Mutating a minibinder against a nuclear transport factor 2 family protein

The target was a nuclear transport factor 2 family protein from Pseudomonadota.

Target sequence: MQDIPDKAAIEAAGLDILDRHMAALNAYDAKAMAALMHFPHPRLAEGKVTVYDGPDSNPMDLFDRLKAQDDWHHSEWNERELIQFNANKAHWRLVYTRFRTDGSVIGVYDSLYILTRLDGRWGIQSRSSFGP

Starting binder sequence: SDDDDPAIDAADDGNDVEEKTDEELAEVAAAVGLAADTVIAQHNDLRQANEDFKRQNGRKMSSKSLKKILRRMIKRARELAAQ

In silico complex, binder last:
């Protein structure tokens, strides 16, 4: 019987994954970030789709550019809302801030992450961002 | 947690961040040990970020989000000043 998923458990699992994702990003640790994902992992942003095919595809590649061009230092979650889910998939509406080294704001962005549970493991399958 | 900074907590008067005057911001700066111009610049930066967010999304950020961001900007500035 899979017709009544446990919202509290799914929400807790999603928040844990999102916390670890942000920690990996802020540690600039592409391998740790990839370990939290499922592949293929499409990212939709800037009018294009980028598909990361596996753990070695560097799903942090955007942040190489942001570091060089915008002085990206770290990001933080502002809002995290579980909006749609079942036992194996969760859609999260997220707002996050990107900060420069001096603490000034690069921008604040809306986003949607799709988390999936495959073989008993929740992972981030896809990211859609209203920013770069 | 970064949310537990006592100096920043002491400076929080509960008022809407967007509506603070330069004089009120100078009082915040004094409470947290930063130059008034630093906190005024942070506030202007945040106001611009909120306008950009509104243009992108058709809504302004919540008061809670604005307060959280300003607290992080202040915390970072204090860290840099202590180096």

All structures and binding changes described here were predicted by a model, not measured.

The first mutant combined D45M and S65H, and it ranked far worse than the starting design. In binder helix 3, Asp45 had hydrogen-bonded to the backbone of target Val105, whereas methionine offered only packing. In helix 4, His65 traded serine's hydrogen bond to target Glu79 for one to the Asn78 backbone. Either loss may have mattered, and the starting design remained the current lead.

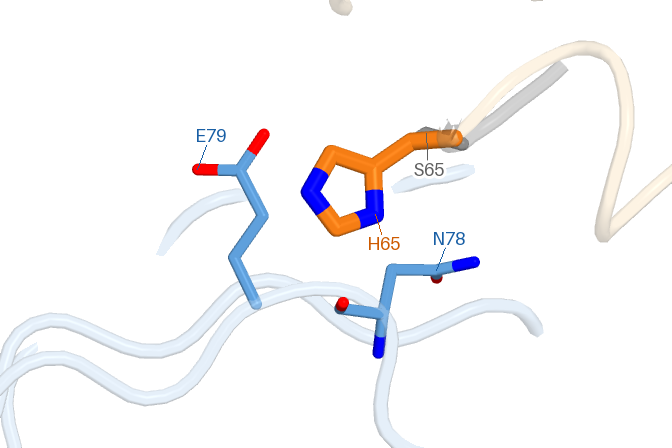
S65H beside target Asn78 and Glu79, with the old side chain gray, the new one orange and target residues blue. Here and below, any dashes link polar atoms that lie close in one sampled model; the description keeps to bonds found in a majority of the models.

Together, N57Q, K68Y and M73R left the ranking about the same. Gln57 formed hydrogen bonds to the target backbone at Val108 and Asp110, Tyr68 to target Glu76, and Arg73 to the target Gly103 backbone. However, binder Ile69 and Arg72 lost their packing against target Phe99, which may have offset the new polar contacts.

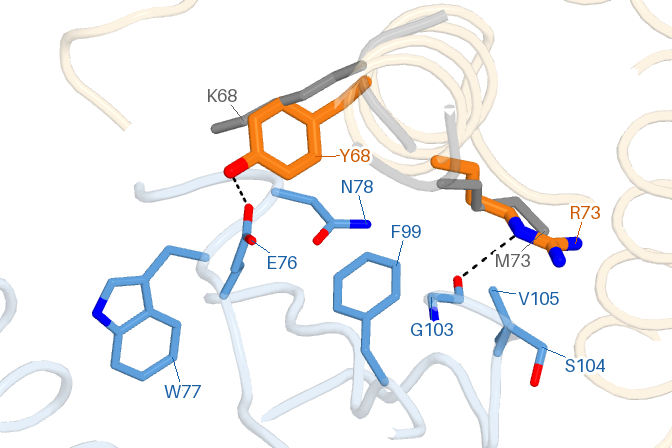
M73R and K68Y with target Glu76, Trp77, Asn78, Phe99 and Gly103.

L80I made no appreciable difference to the ranking. Leucine and isoleucine both rested against target Asp102, suggesting that this helix 4 position tolerated either branching pattern.

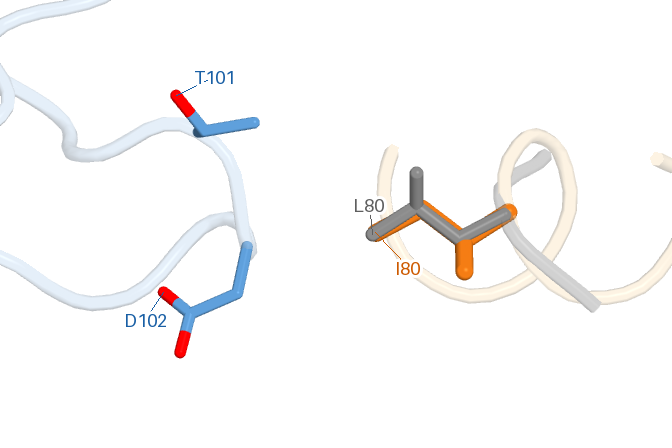
L80I near target Thr101 and Asp102.

F53H, in helix 3, was computed to be strongly unfavorable. Histidine still packed against target Val108 and added a hydrogen bond to its backbone, while binder Asn57 gained contact with target Asp110. These additions apparently could not replace a larger, nonpolar ring on the target strand.

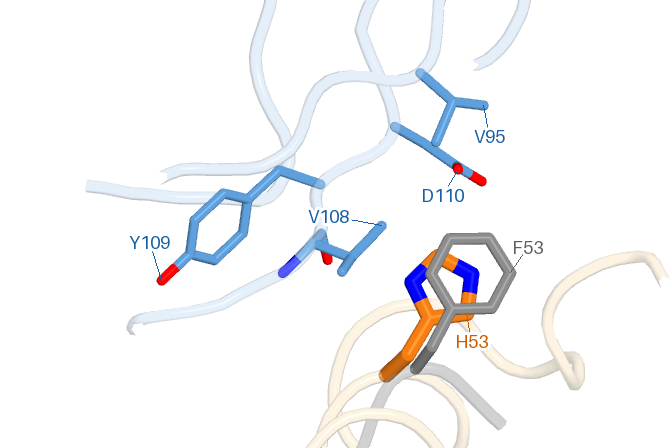
F53H with target Val95, Val108, Tyr109 and Asp110.

At the same position, F53I ranked far worse than the current lead. The model could not place this mutant reliably, so its contacts offered no explanation. Since isoleucine is also nonpolar, the size and flat shape of phenylalanine probably mattered against target Val108.

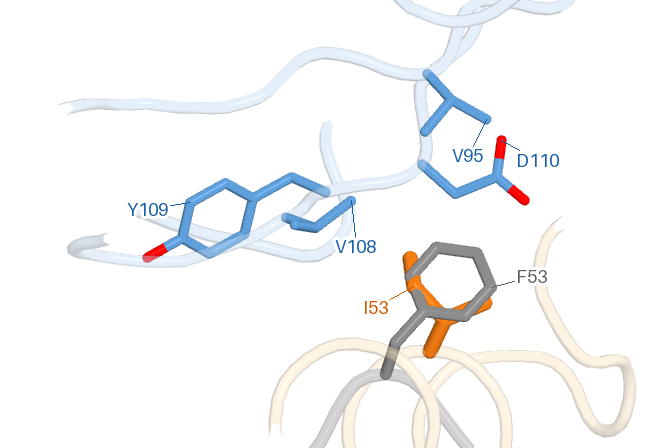
F53I with target Val95, Val108, Tyr109 and Asp110.

The I69G mutant fell far down the ranking. Ile69 had reached from helix 4 to target Asn78, Phe99 and Val108, and the mutant gave no dependable bound structure. Glycine removes the side chain and tends to destabilize helices, and either effect could have contributed.

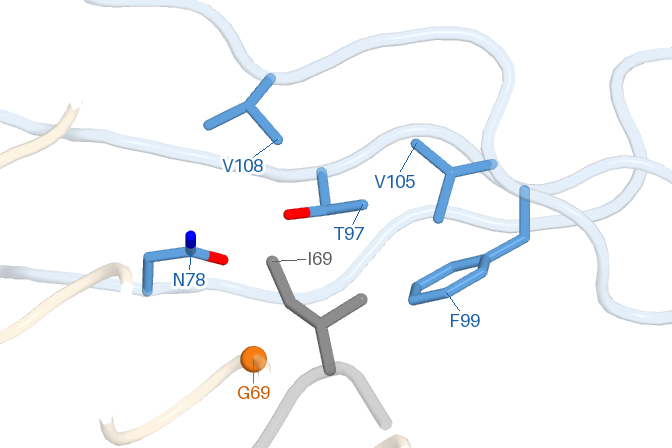
I69G among target Asn78, Thr97, Phe99, Val105 and Val108.

D45N ranked better and became the current lead. Asparagine kept the hydrogen bond to the target Val105 backbone, while its packing shifted from target Ser104 to Val105. A neutral amide may have suited this loop because it is less costly to shield from water than a charged carboxylate.

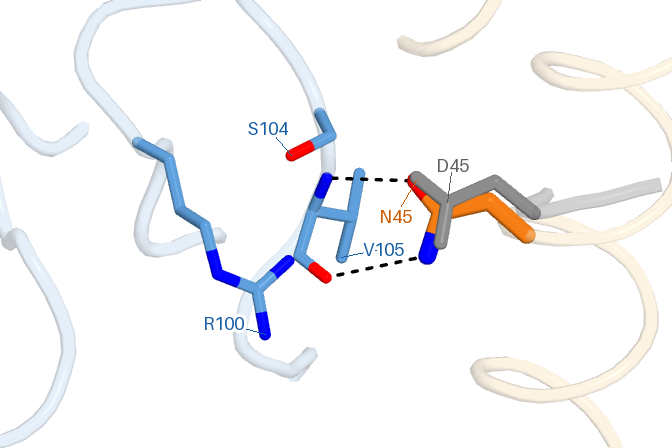
D45N beside target Arg100, Ser104 and Val105.

Adding M61L and R72S was computed to be favorable, and both were carried forward with D45N. In the binder loop, Leu61 packed against target Val108 as methionine had. Ser72 replaced arginine's salt bridge to target Glu76 with a hydrogen bond and stayed against target Phe99. Less flexible side chains may have made similar contacts more cheaply, but neither mutation was tested alone.

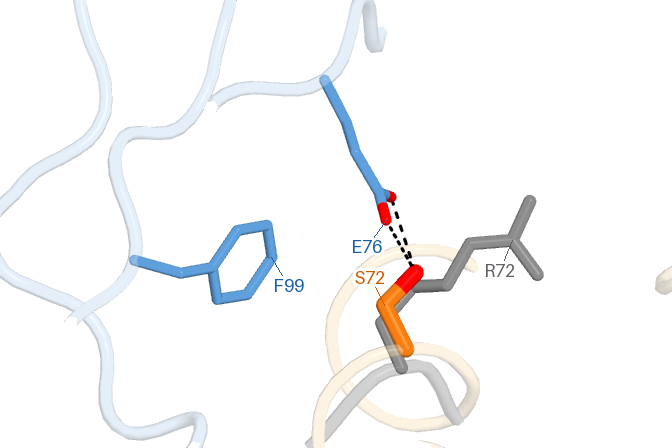
R72S with target Glu76 and Phe99.

N44K ranked level with the current lead and was not kept. Neither asparagine nor lysine made a lasting target contact from this helix 3 position, consistent with the neutral result.

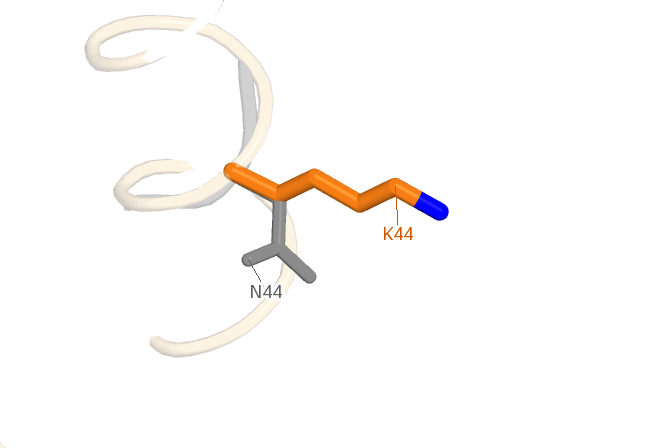
N44K, with no target residue close enough to draw.

One residue along, N45L ranked far worse. Leucine cannot hydrogen-bond through its side chain, and it only grazed target Arg100, Ser104 and Val105. New contacts elsewhere did not compensate. Taken with the aspartate, asparagine and methionine variants, this suggested that position 45 needed a polar group able to bond to the target Val105 backbone.

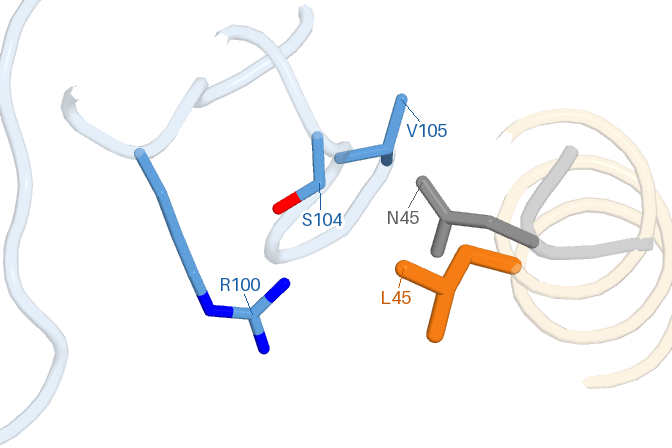
N45L beside target Arg100, Ser104 and Val105.

The combination of Q56W, I69T and M73A was computed to be highly unfavorable. Trp56 lost glutamine's contacts with target Phe130, and Ala73 no longer packed against target Val105. Thr69 still touched target Phe99 and hydrogen-bonded to Asn78, but made that patch more polar. Reduced hydrophobic coverage was a plausible cause, though no single mutation could be blamed.

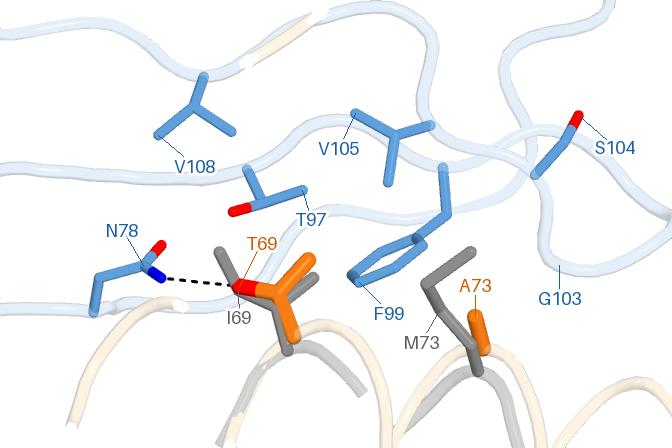
I69T and M73A with target Asn78, Phe99, Gly103, Val105 and Val108.

A mutant carrying S65D, I69H and M73I ranked far worse. Its placement was too uncertain for contacts to be read. In the current lead, Ser65 bonded to target Glu79, so aspartate might have been repelled there, and histidine might have fitted poorly where Ile69 met target Phe99.

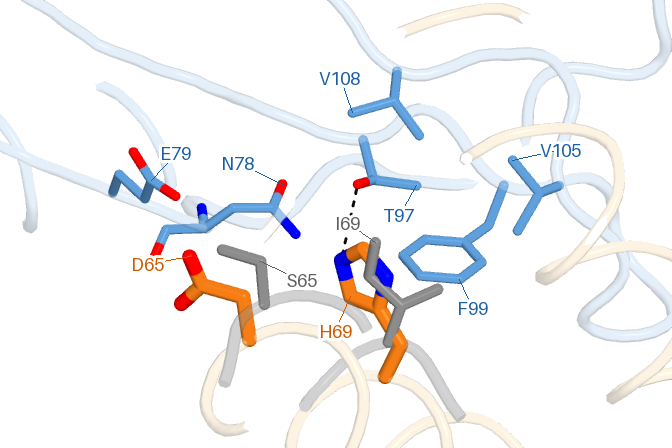
I69H and S65D with target Asn78, Glu79, Phe99 and Val108.

S72A was computed to be roughly neutral, and serine stayed. Alanine preserved the packing against target Phe99 but gave up the hydrogen bond to target Glu76, which also lost its salt bridge with binder Lys68. Those polar contacts therefore seemed to contribute little.

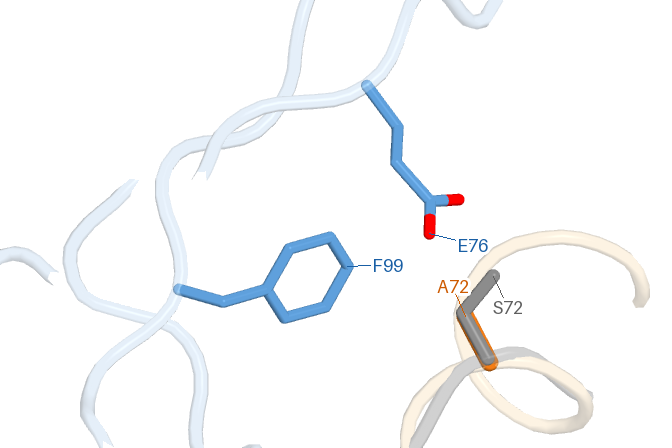
S72A with target Glu76 and Phe99.

With R47M, Q56R and M73Q, the ranking hardly moved. Binder position 47 had no stable target contact in either form. Arg56 stayed against target Phe130 while its hydrogen bond moved to the Val108 backbone, and Gln73 packed against target Val105 as methionine had. The long replacements apparently covered much the same ground.

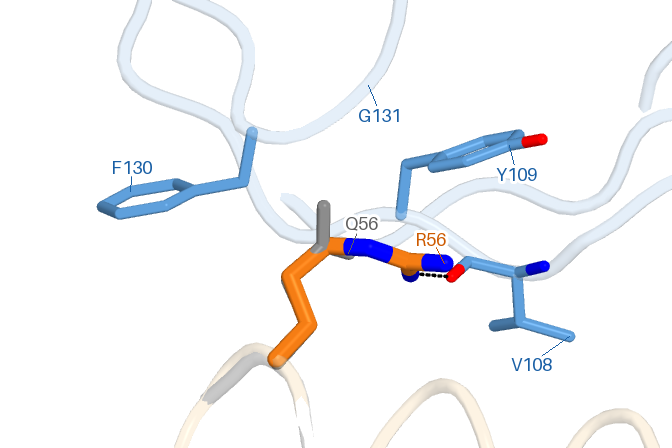
Q56R near target Val108, Tyr109, Phe130 and Gly131.

Pairing S65T with M73Q also ranked about the same as the current lead. Threonine retained the hydroxyl that bonded to target Glu79 and added packing against Asn78, while Gln73 again lay against target Val105. Both mutations preserved the earlier contacts, which probably explained the tolerance.

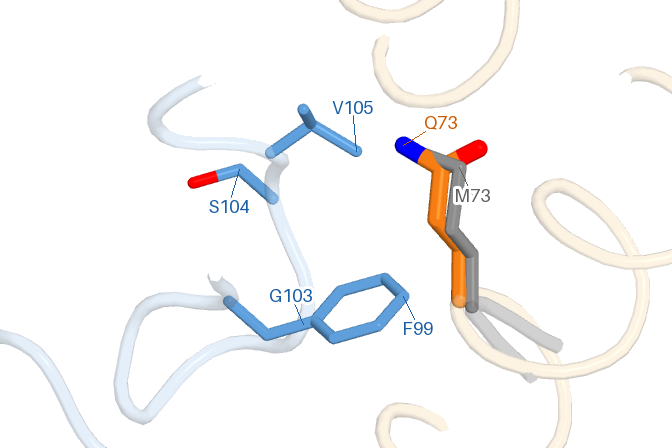
M73Q with target Phe99, Gly103, Ser104 and Val105.

K68Y with M73H ranked worse. Tyr68 packed against target Asn78 but lacked lysine's salt bridge to Glu76 and hydrogen bond to the Trp77 backbone. His73 left target Val105 for the Gly103 backbone, and binder Phe53 and Ile69 both lost packing. Because K68Y had appeared in a neutral mutant, the cost may have depended on the accompanying residues.

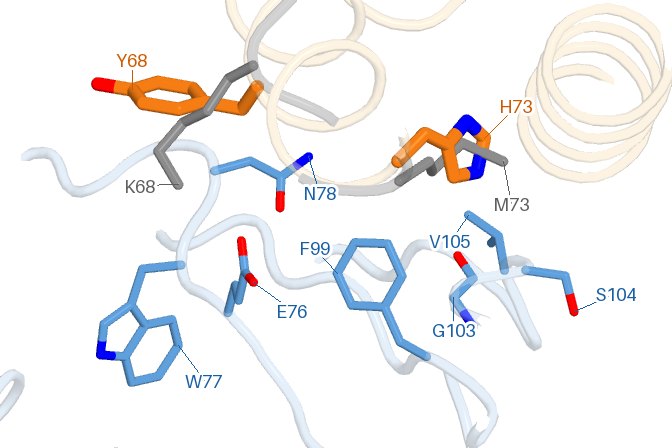
M73H and K68Y with target Glu76, Trp77, Asn78, Gly103 and Val105.

The K68E and M73V pair was computed to be unfavorable. Glu68 lost lysine's polar contacts and reversed a charge that had complemented target Glu76. Val73 only brushed target Val105, probably because it was too short. The separate effects could not be resolved.

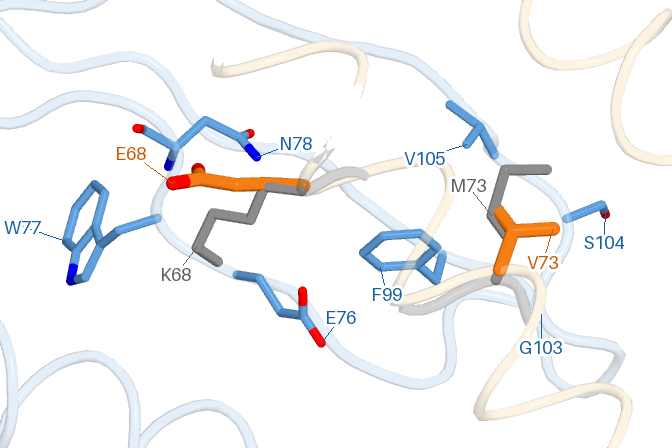
M73V and K68E with target Glu76, Trp77, Asn78, Phe99 and Val105.

Introducing Q56W and L61W gave a mutant that ranked worse. Trp56 lost the backbone hydrogen bond to target Phe130 and scarcely reached that residue. Trp61 still packed against target Val108, but binder Phe53 lost contact with target Val95, and binder Ile69 with target Asn78. The bulky rings may have disturbed the neighboring fit.

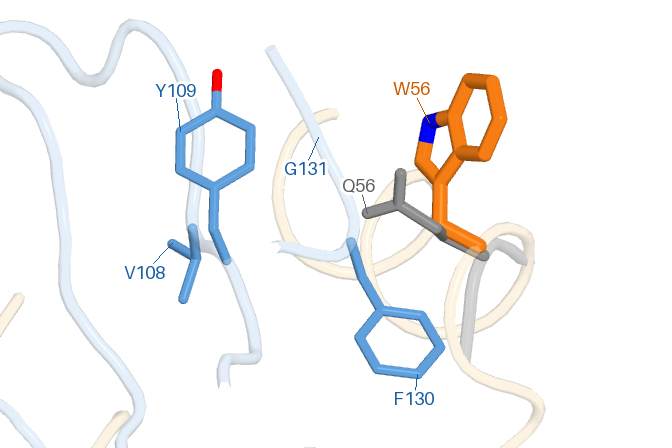
Q56W near target Val108, Tyr109, Phe130 and Gly131.

The loop mutations D12L, E18P and R59E together ranked better and were kept. Positions 12 and 18 made no lasting target contact before or after. Arg59 had formed a salt bridge with target Asp110 but also sat near the positive target Arg93, while Glu59 had no steady partner. Elsewhere, binder Asn45, Ala49 and Ser62 gained contacts with target Ser104, Val105 and Glu79, respectively. Relief of charge repulsion may have helped, but the contacts did not single out a mutation.

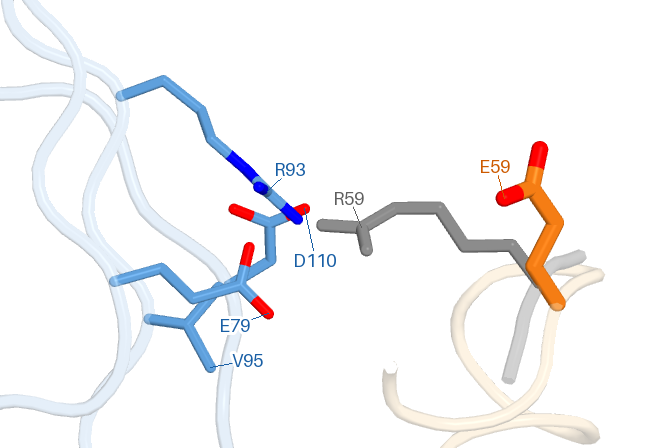
R59E with target Glu79, Arg93, Val95 and Asp110.

That mutant was the best overall. It carried D12L, E18P, D45N, R59E, M61L and R72S, ranked far better than the starting design, and had a confidently predicted interface.

Final binder sequence: SDDDDPAIDAALDGNDVPEKTDEELAEVAAAVGLAADTVIAQHNNLRQANEDFKRQNGEKLSSKSLKKILRSMIKRARELAAQ

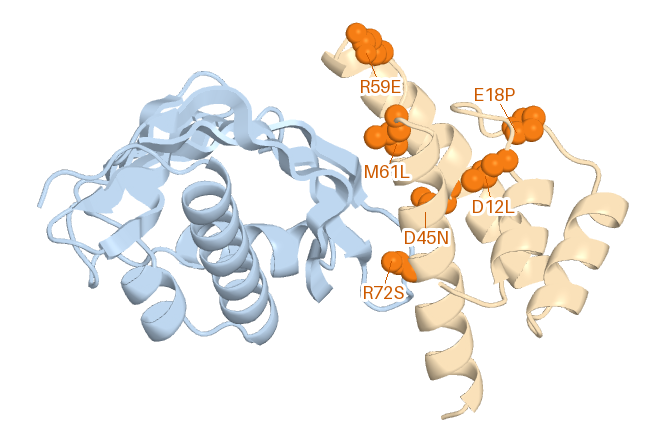
The final complex, with the target pale blue, the binder pale orange and side chains that differ from the start as orange spheres.

The predictions favored a binder that covered the target's nonpolar strand residues, with Phe53 against target Val95, Val108 and Tyr109, Ile69 against Phe99 and Val108, and Leu61 alongside on Val108. At target Val105, they favored a neutral amide at binder position 45 to bond with the backbone, and a long side chain, methionine or glutamine, at position 73 for packing.

Around this core, the predictions accepted a small hydroxyl residue at binder position 65, serine or alanine at 72, and glutamine or arginine at 56, while Lys68 and Glu59 belonged to the best combination. The clearest things to avoid were replacing Phe53, stripping the side chain from Ile69 and losing the hydrogen bond at position 45. Tryptophan at 56 or 61, polar residues at 69, acidic residues at 65 or 68, and short side chains at 73 were also disfavored, though tested only alongside other mutations.